User: The target is MobA, molybdenum cofactor guanylyltransferase, from Neptuniibacter, possibly a single domain of it. The binder is a nanobody.
Target sequence: MSSTLALSEIRIAAVVLAGGQGLRMGNLDKGLVCFDGEPMISWTLKCLDPSIEKILINCNRNFDLYQDYGYELVQDELDDFQGPLAGIYAAMAKLDTKYTHLLVLPCDTPLIDQKLLERLVSAVSGDRLAIHVLQTNEQPQFLHAVIPMVYQHNLLQWLSGGERAVYKWYKSLPLKYVEVPAVFNKTLKNINAKDDLA
Starting nanobody: QVQLQESGGGLVQPGGSLRLSCAASGSISSIKYMGWYRQAPGKQREPVAISFLDGRPLYAEPVKGRFTISRDNAQNKVYLQMNSLKPEDTAVYYCWLELLPDNSVSWGQGTQVTVSS

The two are predicted to dock like this:
């Protein structure tokens, strides 16, 4: 009887991508750069619904500092692969087989809103074998996405072929956009330079 | 090495049914995922239905409610019951699996399903 309650069709884990070089910020670790008094990654972590059972931080340096957030860390495992897809693959390879989908978030949109994330996640039930990507004003936000875990091996093959562009990988698979009102453009602003830190 | 053999494809009228089966043989460790993809002429190969290790199914939206995936872990077989078939379901259907712990993937050779009056 109670075993049917344990057989949820969709189980979502999350990864926050903090492995970037931060070249426009003097090669600082972008996730740890302060925005409005706190490291940028902390704002992203605060937006995650407590119901998400597993959260990973993808980072390639400053492990002791990232560990203080209390989430499992995952390092890029494939030295020949760079960019966000390498971090996404590392998260997929780390996760338990019970998780069906991976919510991907960057660390450089500290103004992100929990309501936008809830909208993105809720769309998954409409097409559970599609990648869902947040979009505003017809501009896709490729690092705000939910990816079916069944594509882990497909991603490995893609990376082994030398391609690194996130949008190209997504377009090779079933892909859906989750449109949100343009008023949320500021909510999705990337912080990529020091003058963006105002 | 793992080998996959599909059967059960064929020609059927719209509204009809087919049951695909796939048998895995060879050096089979624990099966993480087992399921079906399809490829229509001029289209990319797309997932149709996937069964997880614990038996939970995921379906692509166009087939939800019409197709049912099931698997027999003891015999390393997966089945796809396809009901209310439409011309849009015409494709080569491929069996697919992924193994634990190495996450290796195997594909079948494909079986043709044609839905035509």
């Amino acid at each position: 009887m109670s075993s049917t309650l344990a057989l949820s069709e969709i189980r979502i884990a999350a990864v926050v991508l903090a492995g970037g070089q931060g070249l426009r910020m003097g090669n600082l670790d972008k996730g740890l750069v302060c925005f409005d008094g706190e490291p940028m990654i902390s704002w992203t972590l605060k937006c995650l619904d407590p119901s998400i059972e597993k959260i990973l931080i993808n980072c390639n340096r400053n492990f002791d500092l990232y560990q203080d957030y209390g989430y499992e860390l995952v390092q890029d495992e494939l030295d020949d692969f760079q960019g966000p897809l390498a971090g996404i693959y590392a998260a997929m390879a780390k996760l338990d087989t019970k998780y069906t989908h991976l919510l991907v978030l960057p660390c450089d949109t500290p103004l992100i809103d929990q309501k936008l994330l809830e909208r993105l996640v809720s769309a998954v039930s409409g097409d559970r074998l599609a990648i869902h990507v947040l979009q505003t004003n017809e501009q896709p936000q490729f690092l705000h996405a939910v990816i079916p875990m069944v594509y882990q091996h497909n991603l490995l093959q893609w990376l082994s072929g030398g391609e690194r562009a996130v949008y190209k990988w997504y377009k090779s698979l079933p892909l859906k956009y989750v449109e949100v009102p343009a008023v949320f453009n500021k909510t999705l602003k990337n912080i990529n330079a020091k003058d963006d830190l105002a | 090495q793992v080998q996959l053999q599909e059967s059960g494809g064929g020609l059927v009228q719209p509204g009809g049914s087919l049951r695909l089966s796939c048998a895995a043989s060879g050096s089979i460790s624990s099966i993480k995922y087992m399921g079906w993809y399809r490829q229509a002429p001029g289209k990319q190969r797309e997932p149709v239905a996937i069964s997880f290790l614990d038996g939970r199914p995921l379906y692509a939206e166009p087939v939800k409610g019409r197709f049912t995936i099931s698997r027999d872990n003891a015999q390393n077989k997966v089945y796809l019951q396809m009901n209310s078939l439409k011309p849009e379901d015409t494709a080569v259907y491929y069996c697919w699996l992924e193994l634990l712990p190495d996450n290796s993937v195997s594909w079948g050779q494909g079986t043709q399903v044609t839905v035509s009056s």
What does the site look like?

Reply: MobA attaches GMP to the molybdenum cofactor. The site is mostly loops, with edges of strands and helices. Target Leu129, Val150, Tyr151 and Pro174 offer greasy surface, Thr97 and Thr100 are small and polar, and charges surround them: Glu9, Asp96 and Asp127 against Arg11, Lys98, Arg128 and Lys176. In the starting pose, the binder's CDR2 lies across much of this, CDR1 meets Thr97, Val150 and Gln152, and CDR3 reaches Thr97 and His153. Binder numbers simply count along the chain. Structures and outcomes alike are computed, not measured, so experiments could disagree.

User: Take Tyr33 in CDR1, mutated to Thr. How does that mutant do?

Reply: It ranks worse than the template. Tyr33 rests against target Val150, and the model finds no reliable placement for the Thr33 mutant. A likely reason is that Thr is smaller and has no aromatic ring to cover the valine.

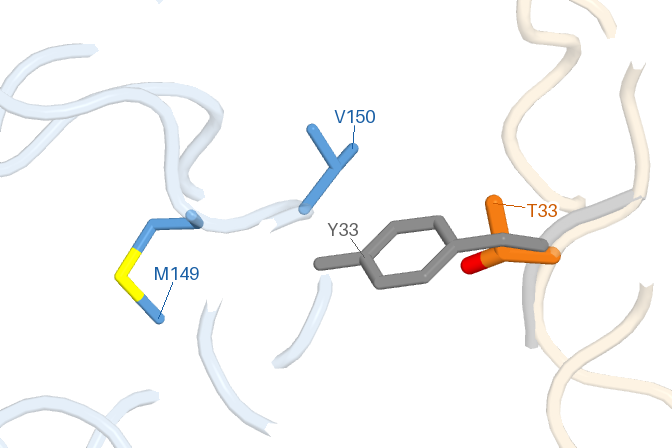
Close-up of Tyr33 to Thr laid onto the earlier pose, old side chain gray, new one orange, and target Met149 and Val150 blue. These views use one predicted model apiece and draw its polar contacts as dashes; the text follows the consensus of the predictions, so the two can differ.

User: Next, three mutations together: Tyr33 to Phe, Arg56 to Tyr in CDR2, and Val105 to Leu in CDR3.

Reply: Predicted affinity decreases, and the template stands. Arg56 lies against target Leu7, and its side chain hydrogen-bonds to the backbone of Ser8 and Lys98, though it sits near the like-charged Arg11. Val105 touches His153. The mutant's pose is too uncertain to show what replaces these contacts. Losing the charged, hydrogen-bonding Arg56 side chain may contribute, but the three mutations can't be separated.

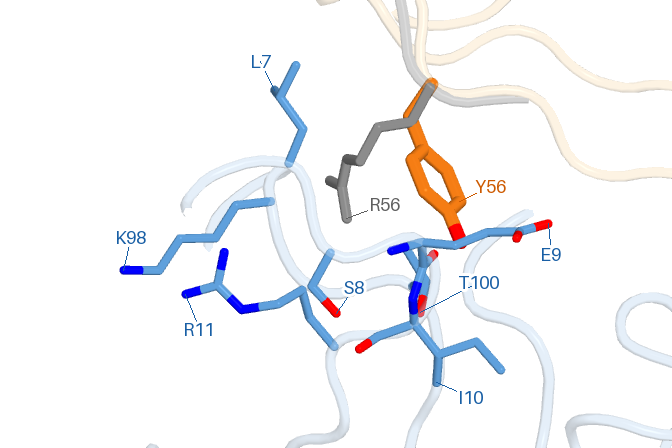
Close-up of Arg56 to Tyr laid onto the earlier pose, with target Leu7, Ser8, Glu9, Ile10, Arg11, Lys98 and Thr100.

User: What about Leu100 to Val, a single mutation in CDR3?

Reply: This one also comes with a predicted loss. Leu100 packs against target Thr97, and the modelled position of the mutant can't be trusted. Val is still greasy but shorter, so it may fill the space beside Thr97 less well.

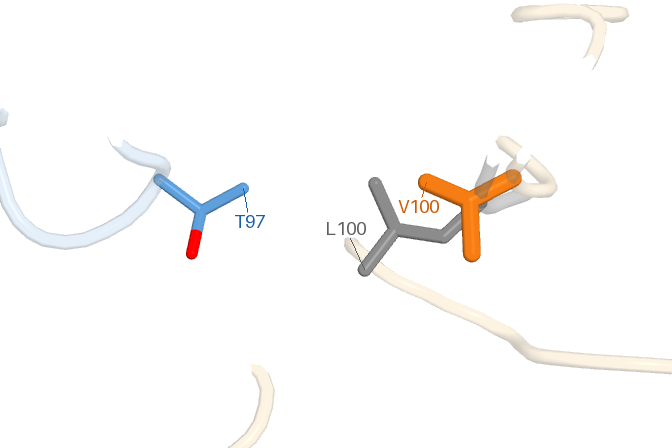
Close-up of Leu100 to Val laid onto the earlier pose, with target Thr97.

User: Now Lys32 to Thr and Tyr33 to Asp in CDR1, with Pro57 to Tyr in CDR2.

Reply: The mutant is predicted to bind worse than the template. Lys32 packs on target Thr97 and hydrogen-bonds to Gln152, Tyr33 covers Val150, and Pro57 comes only marginally near Glu9. No dependable new contacts can be read. Asp would put a negative charge beside greasy Val150, a plausible part of the problem, but the shares of the three are unknown.

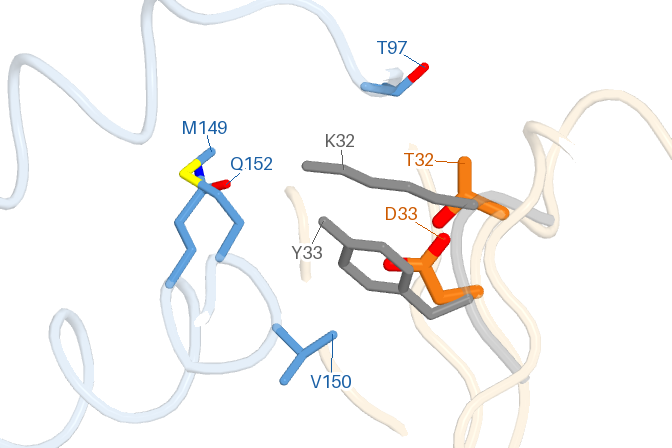
Close-up of Lys32 to Thr and Tyr33 to Asp laid onto the earlier pose, with target Thr97, Met149, Val150 and Gln152.

User: Asp54 is in CDR2. What if it becomes Tyr?

Reply: It ranks worse. Asp54 has no lasting contact with the target, and the mutant's pose is unclear, so the contacts don't explain the result. Exchanging a small acid for a bulky aromatic may disturb the loop, but that is only a guess.

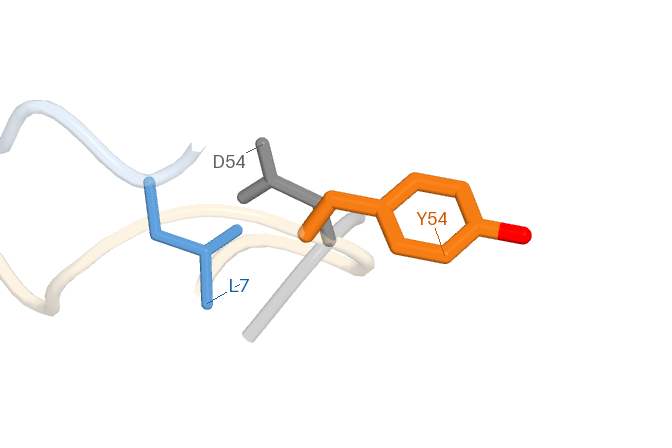
Close-up of Asp54 to Tyr laid onto the earlier pose, with target Leu7.

User: And Pro57 to Leu, alone?

Reply: A predicted loss again. Pro57 has only a faint contact with target Glu9, and the model can't place the mutant with confidence. Since little contact is at stake, the reason may lie in the loop itself: proline is rigid, and leucine is not.

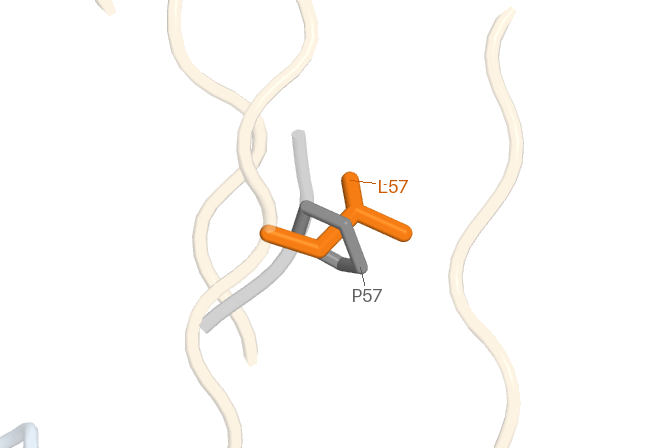
Close-up of Pro57 to Leu laid onto the earlier pose, with no target residue close enough to be drawn.

User: Three CDR2 mutations next: Ile50 to Thr, Phe52 to Thr and Arg56 to Asn.

Reply: Predicted affinity falls relative to the template. Ile50 and Phe52 both pack on target Val150, Phe52 also meets Thr100, and Arg56 makes the contacts with Leu7, Ser8 and Lys98 described earlier. The replacements have no trustworthy pose. Two greasy side chains becoming small and polar next to a valine probably hurts, though the Arg56 change is mixed in.

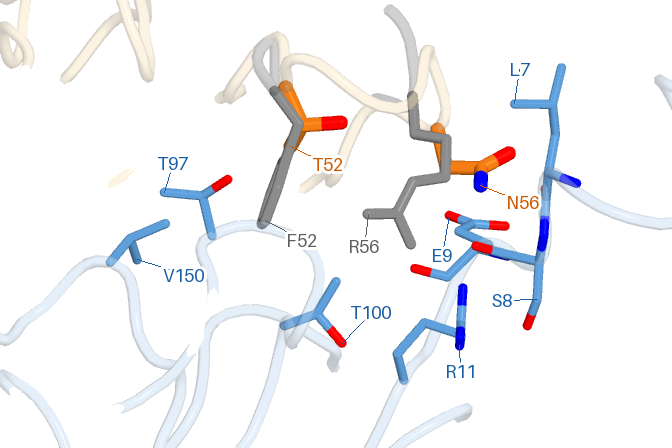
Close-up of Phe52 to Thr and Arg56 to Asn laid onto the earlier pose, with target Leu7, Ser8, Glu9, Arg11, Thr97, Thr100 and Val150.

User: Asp54 to Thr, paired with Tyr59 to Met, also in CDR2?

Reply: The pair ranks worse. Asp54 lacks a steady partner, and Tyr59 only grazes target Arg128 and Leu129. With so little contact before and an unreliable pose after, the interface gives no clear reason, and neither mutation can be singled out.

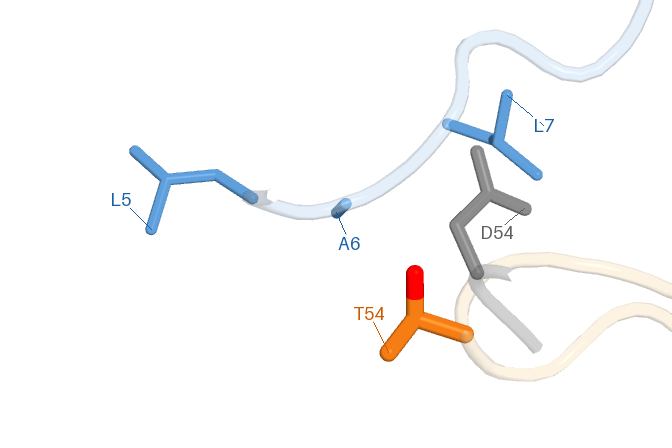
Close-up of Asp54 to Thr, with target Leu5, Ala6 and Leu7.

User: Glu98 in CDR3, mutated to Gln?

Reply: It is predicted to bind far better, and becomes the template. Glu98 lies at the edge of target His153; Gln98 lightly touches both His153 and Val150. Elsewhere, Leu58 now packs on His101, and the backbone of Glu61 hydrogen-bonds to Asp127. Gln is about the same size as Glu but uncharged, which may suit the spot beside Val150. Even so, such modest contact changes don't fully account for so large a gain.

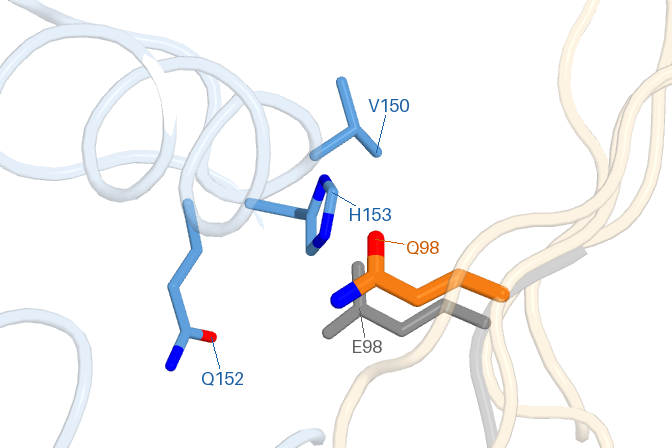
Close-up of Glu98 to Gln, with target Val150, Gln152 and His153.

User: On that template, what does Gly55 to Asn in CDR2 do?

Reply: Almost nothing: it ranks about level, so the template keeps Gly55. Neither residue holds a steady contact with the target, which fits a neutral result.

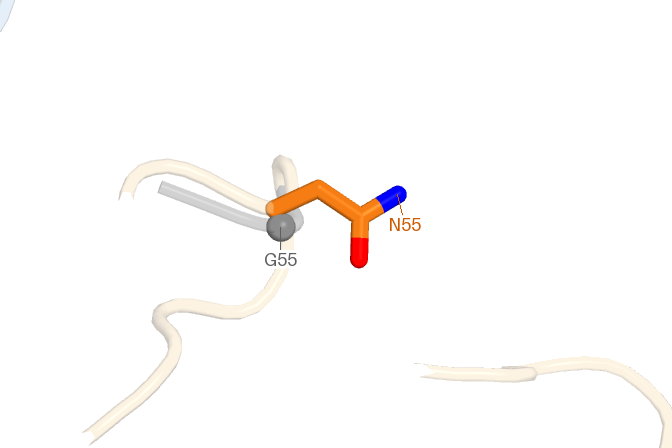
Close-up of Gly55 to Asn, with no target residue close enough to be drawn.

User: Then Phe52 to Leu together with Asp54 to Glu?

Reply: This mutant ranks better and is the new template. Phe52 packed on target Thr100 and Val150; Leu52 touches them only lightly, along with Arg128, and Glu54 still has no steady partner. Around them, the backbones of Arg56 and Pro57 now hydrogen-bond to Arg128, and Leu58 packs on Val150. In exchange, the Arg56 bond to the Lys98 backbone, the Leu58 contact with His101 and the Glu61 backbone bond to Asp127 disappear. The smaller Leu52 may let the loop settle differently, but the two mutations aren't tested apart.

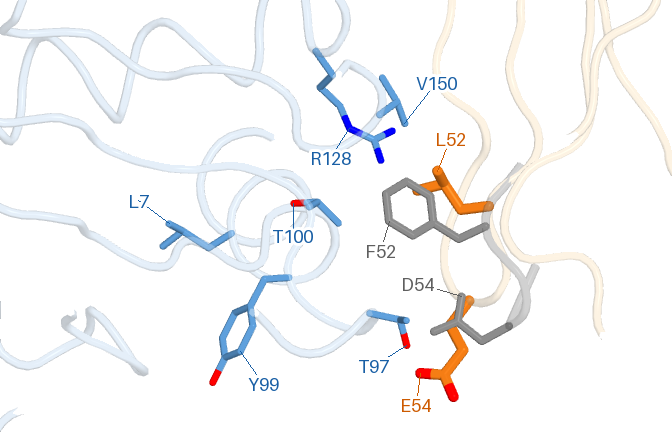
Close-up of Phe52 to Leu and Asp54 to Glu, with target Leu7, Thr97, Tyr99, Thr100, Arg128 and Val150.

User: Building on that, Gly55 to Asn again, now with Arg56 to Ser and Tyr59 to Glu?

Reply: There is a further predicted gain, and the template moves to this mutant. Asn55 packs on target Thr100, where Gly55 had no steady contact. Arg56 packed on Glu9 and bonded to Arg128 through its backbone; Ser56 keeps Glu9 and pairs backbone to backbone with Ser8 instead. Glu59 touches Asp127 and Leu129 as weakly as Tyr59 did. Glu54 now packs on Lys98, an attractive pairing of charges, though Asp96 is close by, and Glu61 packs on Asp127. Small polar side chains at 55 and 56 may fit this polar stretch, but credit belongs to the set.

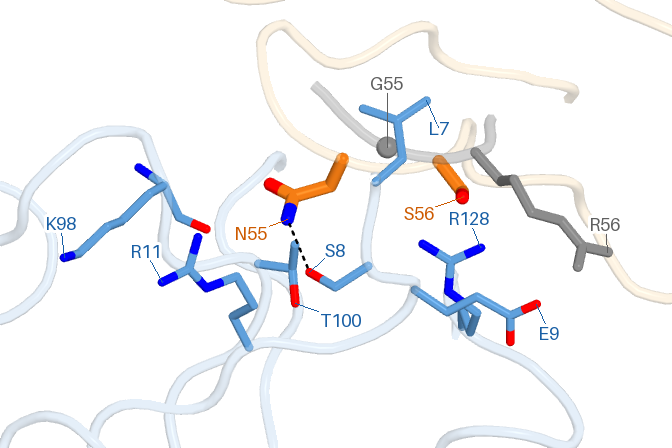
Close-up of Gly55 to Asn and Arg56 to Ser, with target Leu7, Ser8, Glu9, Arg11, Lys98, Thr100 and Arg128.

User: From there, Leu52 to Lys with Leu100 to Asp?

Reply: It ranks far worse. Leu52 lightly touches target Thr100 and Val150, and Leu100 packs on Thr97; the mutant yields no firm pose. Both mutations swap a greasy side chain for a charged one, and Lys52 would be near the like-charged Arg128. Either could be the main cause.

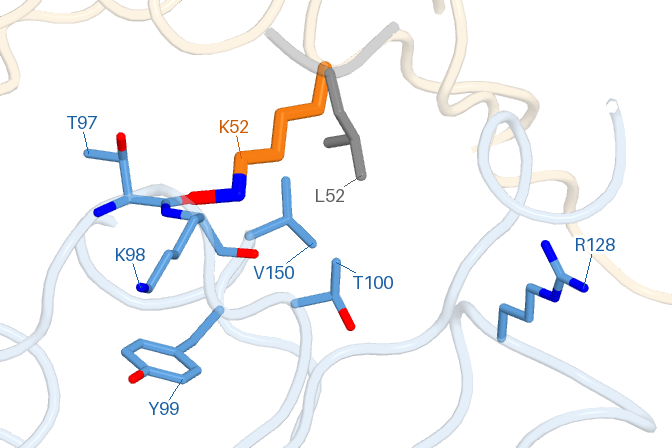
Close-up of Leu52 to Lys, with target Thr97, Lys98, Tyr99, Thr100, Arg128 and Val150.

User: Ile50 to Arg, by itself?

Reply: A large predicted loss. Ile50 packs on target Val150, and the model can't settle where the mutant sits. Here one mutation carries the whole effect: a long, charged side chain is probably a poor match for that greasy contact.

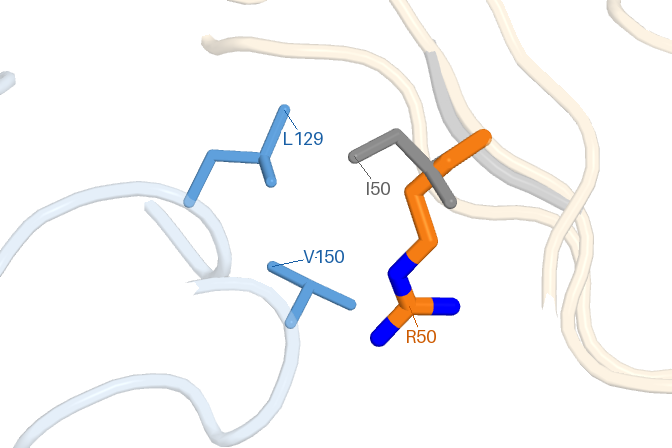
Close-up of Ile50 to Arg laid onto the earlier pose, with target Leu129 and Val150.

User: Leu52 to Arg, Leu58 to Phe and Glu59 to Asp, all in CDR2?

Reply: Predicted affinity decreases sharply. Leu58 packs on target Arg128, Leu129 and Val150, while Leu52 and Glu59 make only light contacts. The new arrangement is unresolved. Arg52 would bring positive charge towards Arg128, and Phe58 is bulkier than Leu; either might matter.

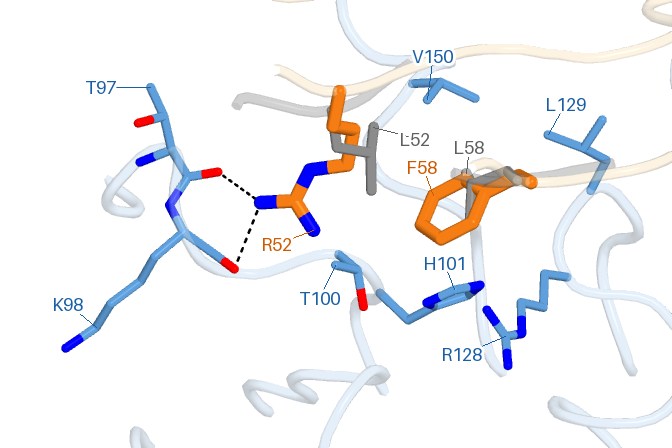
Close-up of Leu52 to Arg and Leu58 to Phe, with target Thr97, Lys98, Thr100, His101, Arg128, Leu129 and Val150.

User: Asn55 to Tyr, Ser56 to Arg and Leu58 to Ile?

Reply: That mutant is predicted to bind much worse. It puts at risk Asn55 on target Thr100, Ser56 with Ser8 and Glu9, and Leu58 on its greasy patch, and no convincing pose replaces them. Tyr and Arg are far larger than the residues they replace, so crowding is a reasonable suspicion, not a proven one.

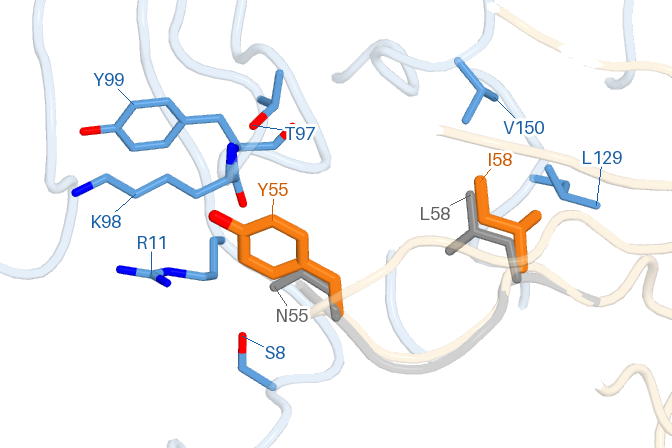
Close-up of Asn55 to Tyr and Leu58 to Ile laid onto the earlier pose, with target Ser8, Arg11, Thr97, Lys98, Tyr99, Leu129 and Val150.

User: And Asn55 to Tyr with Pro57 to Trp and Glu59 to Lys?

Reply: It too ranks far below the template. Asn55 packs on target Thr100, the Pro57 backbone hydrogen-bonds to Arg128, and Glu59 barely meets Asp127 and Leu129. The mutant's own contacts remain undefined. Two bulky aromatics in a closely packed loop may be too much, but the mutations aren't separated.

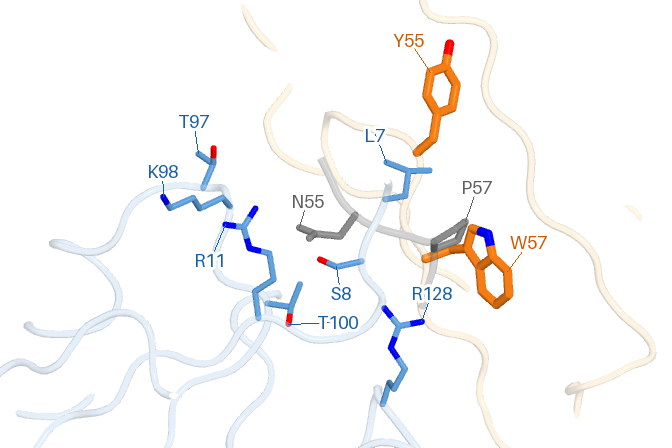
Close-up of Asn55 to Tyr and Pro57 to Trp laid onto the earlier pose, with target Leu7, Ser8, Arg11, Thr97, Lys98, Thr100 and Arg128.

User: Which design is best overall, then?

Reply: The one combining Glu98 to Gln, Phe52 to Leu, Asp54 to Glu, Gly55 to Asn, Arg56 to Ser and Tyr59 to Glu. It ranks far better than the start, with a confidently modelled interface.
Final nanobody: QVQLQESGGGLVQPGGSLRLSCAASGSISSIKYMGWYRQAPGKQREPVAISLLENSPLEAEPVKGRFTISRDNAQNKVYLQMNSLKPEDTAVYYCWLQLLPDNSVSWGQGTQVTVSS

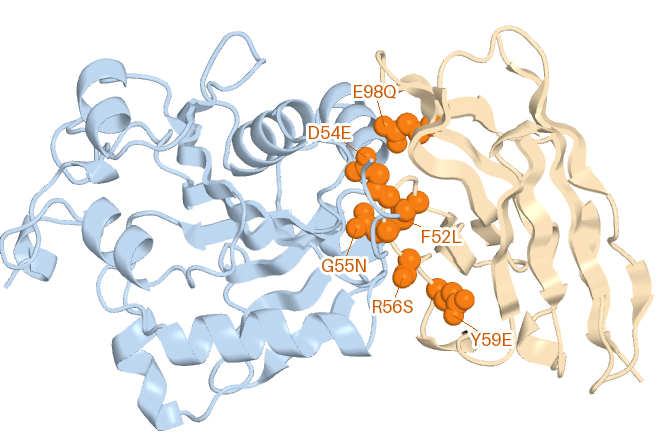
The whole final complex, target pale blue and binder pale orange, with the side chains that differ from the start as orange spheres.

User: So what does this target want from a binder?

Reply: The predictions favor a greasy core facing target Val150 and Leu129: Tyr33, Ile50 and Leu58, with Pro47 on Leu129, Tyr151 and Pro174. Thr at 33 and Arg at 50 each lose on their own; the evidence at 58 comes only from combinations. Leu100 belongs against Thr97, where even Val is predicted to be worse. At 98, neutral Gln is strongly favored over Glu.

Around that core, the modelled interface uses polar and charged partners: Lys32 with Gln152, Gln44 with Ser172, and Glu61 with Lys176. In CDR2, Leu52, Glu54, Asn55 and Ser56 appear in the best design, but they arrived in groups, so their separate worth is uncertain; Asn55 alone was neutral on an earlier template. Pro57 is best kept, since Leu there loses by itself and the Tyr and Trp mutants lose in company.

What to avoid, on these predictions, is charge against Val150, and probably positive charge at 52 near Arg128. Large side chains at 55 also look risky, as does Tyr at 54.